Scientist: Our target is an HTH deoR-type domain-containing protein from Pseudomonadota, possibly just one domain of it: MSKRTLTITLQPDWKAALRQAGRRASARSYQGEVLNFESPGVFFGRMTERRWALVRSLQGQGEISLRELARRVERDVKRVHEDVQELLELGLVERGEGGGVVCPFATVHIDMELRAAA

The starting nanobody, numbered sequentially like the target, is: EVQLVESGGGLVEAGGSLRLSCVASGLTSSNYLDAWFRQVPGQEREFVSHIERKDKDPYYADSVKGRFTISRDNAKNAMYLQMNELKPDDTAVYYCAAFRRRSKNSSNEFIQFFWGQGTQVTVSS

How does it sit?

Colleague: The structures and outcomes here are all computed predictions, with nothing measured at the bench. The binder's CDR3 runs along a target strand, where its Ser107, Glu109, Ile111 and Phe113 make backbone hydrogen bonds to target Glu38, Asn36, Val34 and Gly32, respectively. Residues from all three CDRs and the framework cover a target helix bearing Trp14, Lys15, Leu18, Arg19 and Gly22. This design is our initial reference, and each step is compared with the reference it is built on.

Scientist: What does Asn105Arg do? That CDR3 asparagine only grazes target Arg46.

Colleague: Predicted binding is essentially unchanged, so the reference stays. The arginine forms a salt bridge with target Glu89 but also lies near the positive Arg46, and binder Gln112 loses its hydrogen bond to target Glu33. Gains and costs may cancel.

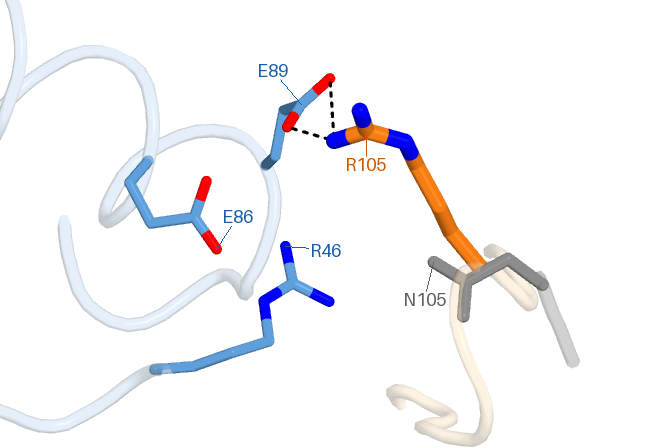
Asn105Arg near target Arg46, Glu86 and Glu89, with the old side chain gray, the new one orange and target residues blue. These views use one predicted model apiece and draw its polar contacts as dashes; the description keeps to bonds found in a majority of the models.

Scientist: And Ser103Ile+Ser107Arg+Phe114Lys, all in CDR3? Ser103 brushes target Glu89, Phe114 brushes Tyr30, and Ser107 bonds to Glu38's backbone while resting against Glu38 and Val42.

Colleague: The combination is predicted to impair binding severely and is dropped. No reliable pose emerges, so there are no new contacts to interpret, and no single mutation can be blamed.

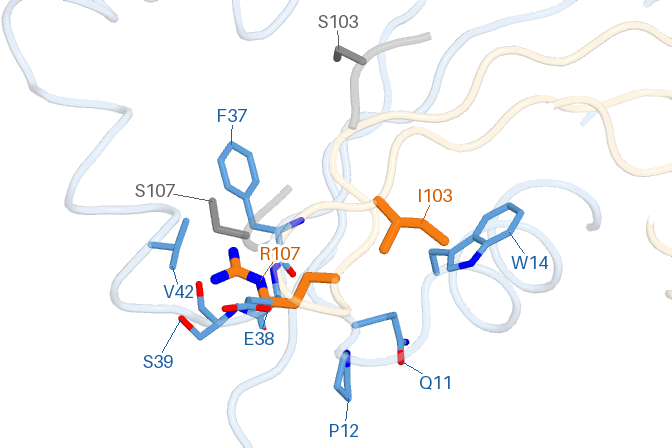
Ser107Arg and Ser103Ile overlaid on the reference pose, near target Trp14, Glu38 and Val42.

Scientist: What about Arg101Leu+Ser103Glu+Phe110Tyr? In CDR3, Arg101 lies against target Trp14, Ser103 skims Glu89, and Phe110 nestles among Leu6, Glu33, Leu35, Gly91 and Phe105.

Colleague: It performs about the same in silico, so we keep the reference. Leu101 still meets Trp14, while Glu103 finds no lasting partner. Tyr110 hydrogen-bonds to Glu33 but leaves Gly91 and Phe105, and binder Gln112 loses its own bond to Glu33. That looks like an exchange of contacts with little net gain.

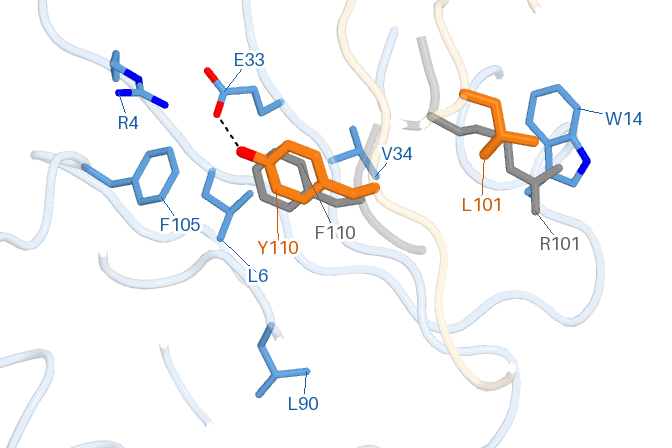
Phe110Tyr and Arg101Leu with target Leu6, Trp14, Glu33 and Phe105.

Scientist: How does Leu33Ala+Ser103Tyr+Asn108Asp fare? Leu33 in CDR1 touches target Trp14, Lys15 and Leu18, Ser103 is at the fringe by Glu89, and Asn108 in CDR3 leans on target Phe37.

Colleague: This variant is predicted to bind far more weakly, has no dependable pose, and is set aside. Alanine could leave a gap against the helix, and aspartate puts a charge beside an aromatic ring, but these remain unseparated guesses.

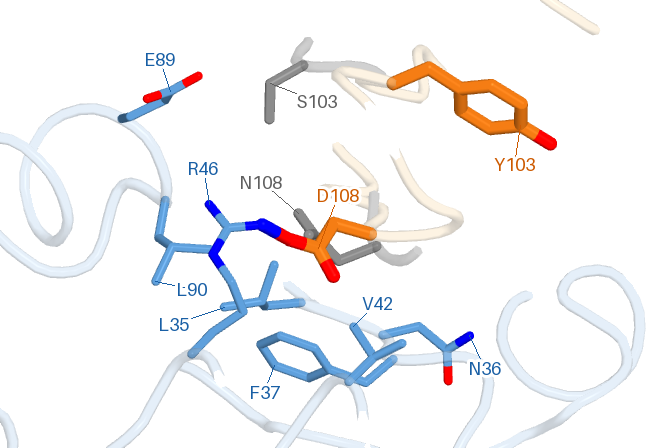
Asn108Asp and Ser103Tyr with target Phe37, Arg46 and Glu89.

Scientist: Take Phe99Leu+Phe110Trp+Phe113Asp, in CDR3. Phe99 contacts target Leu18, Phe110 occupies the site by Leu6 and Leu35, and Phe113 lies along Gly32, Glu33 and Val34.

Colleague: The predicted effect is strongly negative, and the reference stands. The binder cannot be placed with confidence. Aspartate at 113 would replace a packing ring with a negative charge near Glu33, and tryptophan might crowd its site, though any of the three could be responsible.

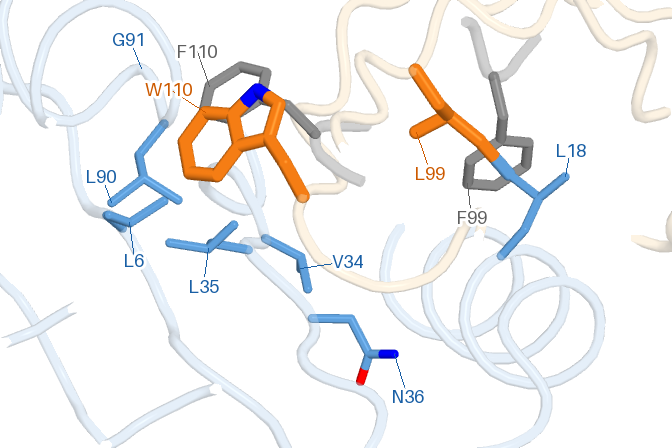
Phe110Trp and Phe99Leu with target Leu6, Leu18, Leu35 and Gly91.

Scientist: What happens with Arg101Leu alone, replacing the arginine against target Trp14?

Colleague: It is predicted to boost binding and becomes the reference. Leucine keeps the Trp14 contact, and a nonpolar side chain probably suits the indole here because it avoids the cost of stripping water from a charge. That is despite binder Leu33 losing touch with Trp14 and binder Glu109 approaching the like-charged target Glu38. The accompanying mutations may have masked this benefit earlier.

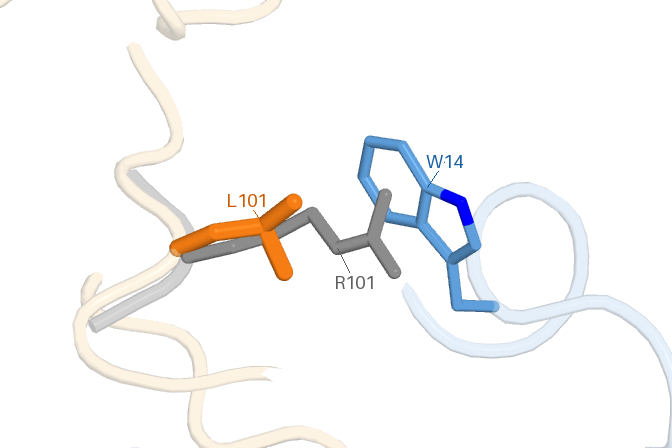
Arg101Leu beside target Trp14.

Scientist: Now Glu109Ile+Phe110Arg+Gln112Lys, along the CDR3 strand? Glu109 touches target Trp14 and Glu38 and hydrogen-bonds to Asn36. Phe110 sits among Leu6, Glu33, Leu35, Gly91 and Phe105, and Gln112 hydrogen-bonds to Glu33.

Colleague: The trio outperforms the reference in silico and takes its place. Ile109 keeps the Trp14 packing and the backbone bond to Asn36, giving up a side-chain bond but removing the negative charge near Glu38. Arg110 still touches Leu6 and Leu35, and adds a salt bridge to Glu33 and a hydrogen bond to Gly91's backbone. Lys112 rests against Glu33. A better match to these acidic residues plausibly outweighs having both new positive charges near target Arg4, but the credit belongs to the set.

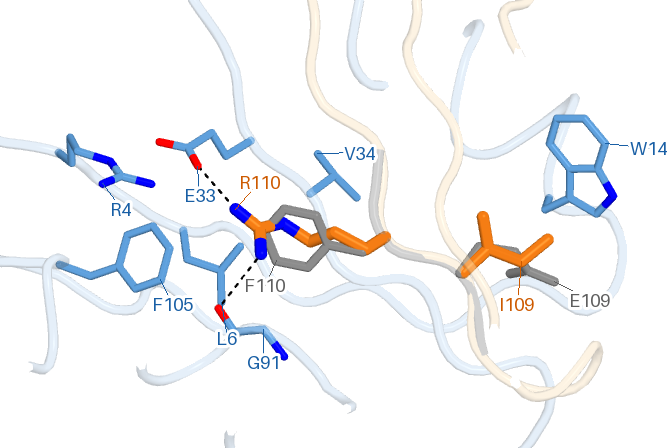
Phe110Arg and Glu109Ile with target Arg4, Trp14, Glu33 and Gly91.

Scientist: And Leu101Arg in this background, returning arginine to where leucine meets target Trp14?

Colleague: That is predicted to diminish binding, so leucine stays. Arginine still reaches Trp14, and contacts even appear elsewhere, including a salt bridge from binder Asp57 to target Lys15. A longer set of contacts need not mean a better design. Leucine is now favored in both backgrounds, consistent with a nonpolar preference here.

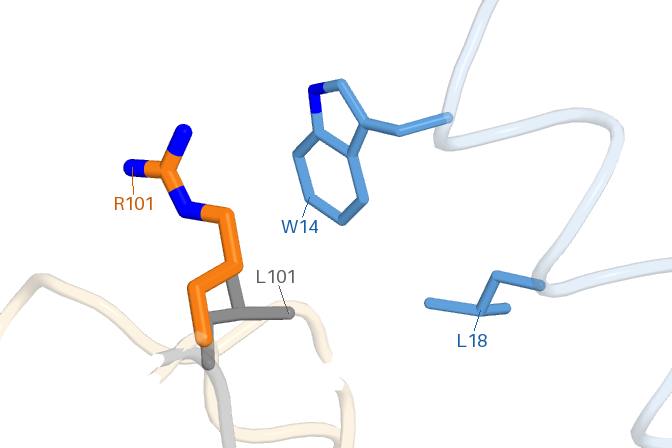
Leu101Arg with target Trp14 and Leu18.

Scientist: What of Asn105Ser? That asparagine currently has no consistent target partner.

Colleague: The predicted effect is neutral, and it is not kept. Serine finds no stable partner either, suggesting that this position contributes little.

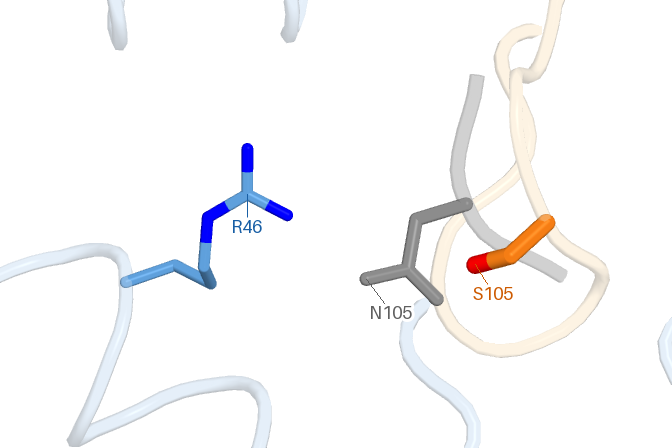
Asn105Ser near target Arg46.

Scientist: And its neighbor, with Ser106Gly? The serine makes only glancing contact with target Glu38.

Colleague: It underperforms badly in silico, so the serine remains. Glycine grazes Glu38 just as serine does, and the contacts don't explain the drop. Its extra backbone freedom may loosen the loop just before the stretch that pairs with the target.

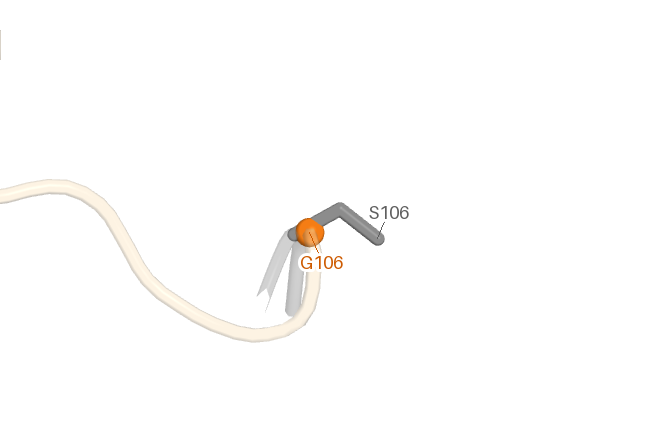
Ser106Gly, with no target residue close enough to be drawn.

Scientist: What does Tyr59Leu do in CDR2, where the tyrosine lies against target Arg19?

Colleague: It is predicted to bind much more weakly and is discarded. Leucine hardly reaches Arg19, binder His50 loses both its hydrogen bond and its packing with that arginine, and binder Leu33 parts from target Leu18. The flat aromatic ring probably supports Arg19 and holds it where His50 can engage it.

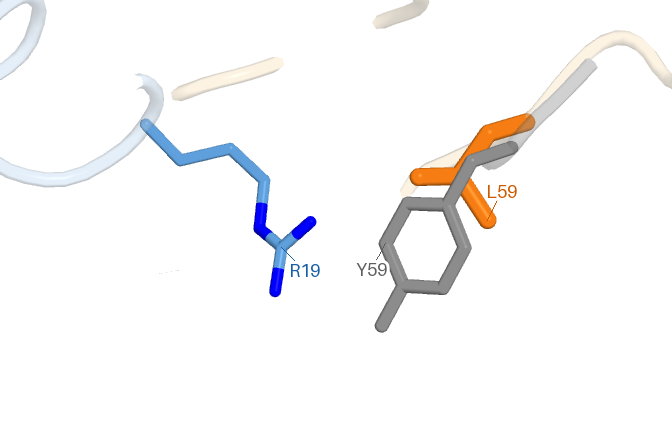
Tyr59Leu beside target Arg19.

Scientist: How about Phe99Ile, where the CDR3 ring meets target Leu18?

Colleague: This one is predicted to improve binding, making it the new reference. Isoleucine keeps the Leu18 contact. Binder Phe113 now reaches Leu18 too, though it leaves Val34, and framework Trp115 gains a hydrogen bond to the backbone of target Gln31. The smaller side chain may let its neighbors settle closer to the target.

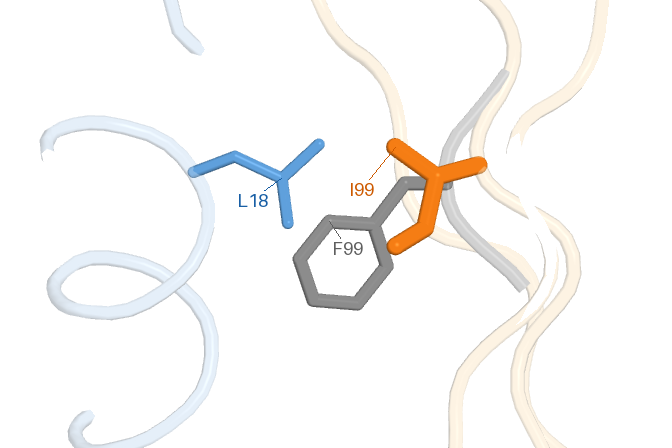
Phe99Ile beside target Leu18.

Scientist: And Glu52Asp in CDR2? The glutamate forms a salt bridge with target Lys15.

Colleague: Predicted binding holds level, and the reference keeps glutamate. Aspartate makes the same bridge, presumably because the flexible lysine can accommodate a shorter partner.

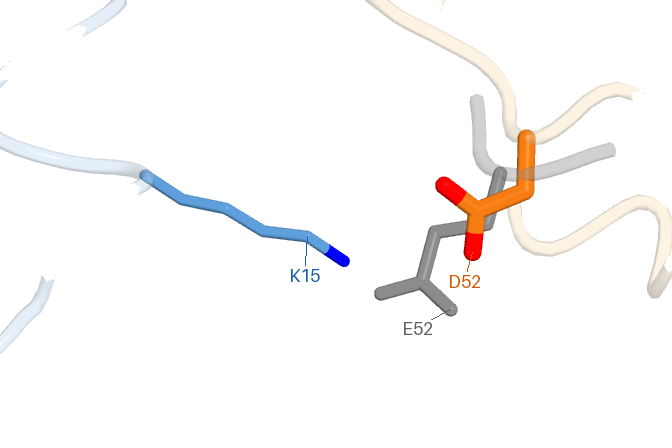
Glu52Asp beside target Lys15.

Scientist: What about Ser106Val, replacing the serine that brushes target Glu38?

Colleague: There is no appreciable difference in silico, so it isn't adopted. Valine only skims Trp14 and Glu38. Since serine and valine both serve and glycine does not, this position may matter more for restraining the backbone than for touching the target.

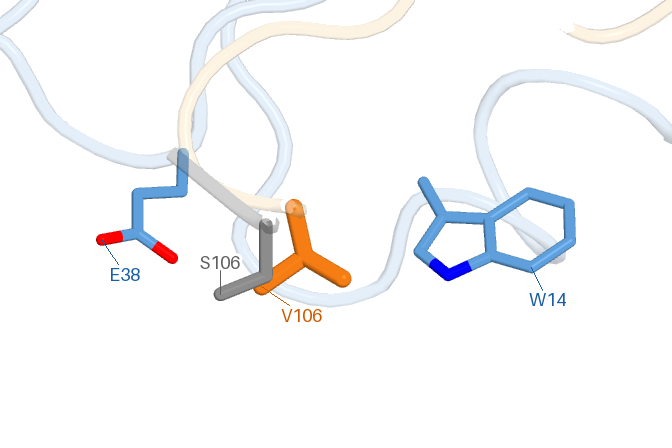
Ser106Val with target Trp14 and Glu38.

Scientist: How does Asn108Phe fare? The asparagine leans on target Phe37 and, in this reference, hydrogen-bonds to Arg46.

Colleague: It is predicted to bind about equally well, and we retain asparagine. The ring spreads across target Leu35, Phe37, Arg46, Glu89 and Leu90, but the hydrogen bond is gone. Wider packing may simply repay that loss.

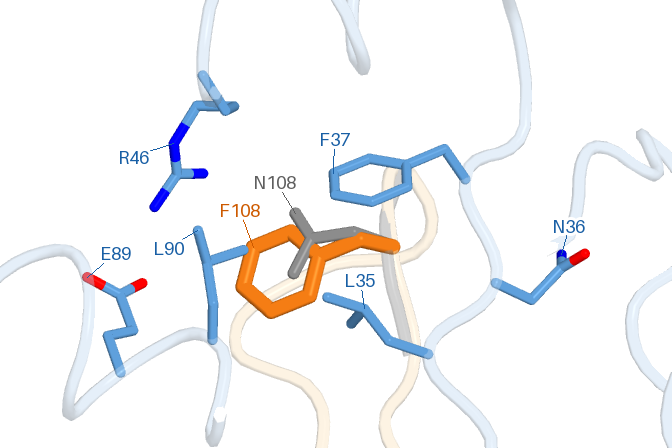
Asn108Phe among target Leu35, Phe37, Arg46, Glu89 and Leu90.

Scientist: And Ser107Gln? The serine bonds to target Glu38 backbone to backbone and touches Glu38 and Val42.

Colleague: The predicted effect is negligible, leaving the reference as it is. Glutamine preserves all those contacts, as makes sense when the hydrogen bond comes from the main chain.

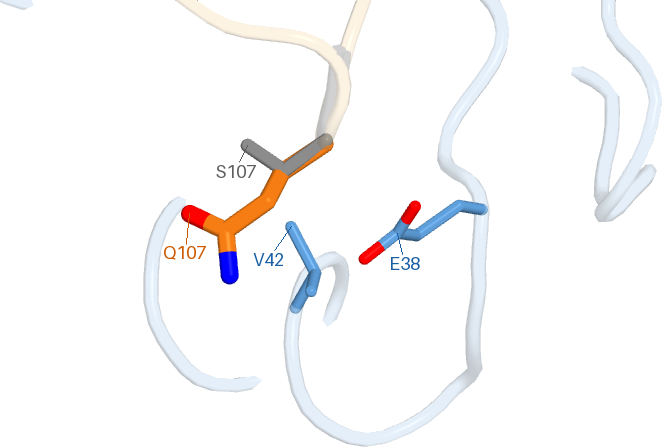
Ser107Gln with target Glu38 and Val42.

Scientist: Which design comes out best overall?

Colleague: The one carrying Phe99Ile+Arg101Leu+Glu109Ile+Phe110Arg+Gln112Lys. It has a confidently modelled interface and is predicted to bind far more tightly than the start. Its sequence is: EVQLVESGGGLVEAGGSLRLSCVASGLTSSNYLDAWFRQVPGQEREFVSHIERKDKDPYYADSVKGRFTISRDNAKNAMYLQMNELKPDDTAVYYCAAIRLRSKNSSNIRIKFFWGQGTQVTVSS

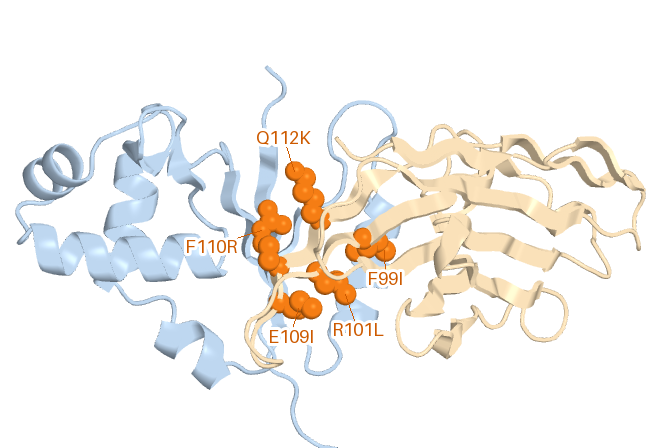
The whole final complex, with the target pale blue, the binder pale orange and side chains that differ from the start as orange spheres.

Scientist: So what does this target want from a binder?

Colleague: The predictions favor a CDR3 that pairs its backbone with the target from Gly32 to Glu38, through binder positions 107, 109, 111 and 113. Facing target Trp14 and Leu18, they favor aliphatic side chains: leucine at 101 and isoleucine at 99, with Ile111 and Phe113 packing alongside. Isoleucine at 109, by Trp14, and positive residues at 110 and 112, by target Glu33, are favored as a group.

Along the helix, the best model supports target Arg19 with binder Tyr59, His50 and Phe47, and pairs target Lys15 with an acid of either length at 52. Framework Glu44 also forms salt bridges with target Arg23 and Arg24, though that position is untested. Binder positions 105, 107 and 108 tolerate the single mutations tried, without predicted gain.

The predictions argue against leucine at 59, glycine at 106 and arginine at 101. Shrinking binder Leu33 or putting an acid at 113 also calls for caution, though each appears only within a combination predicted to bind poorly.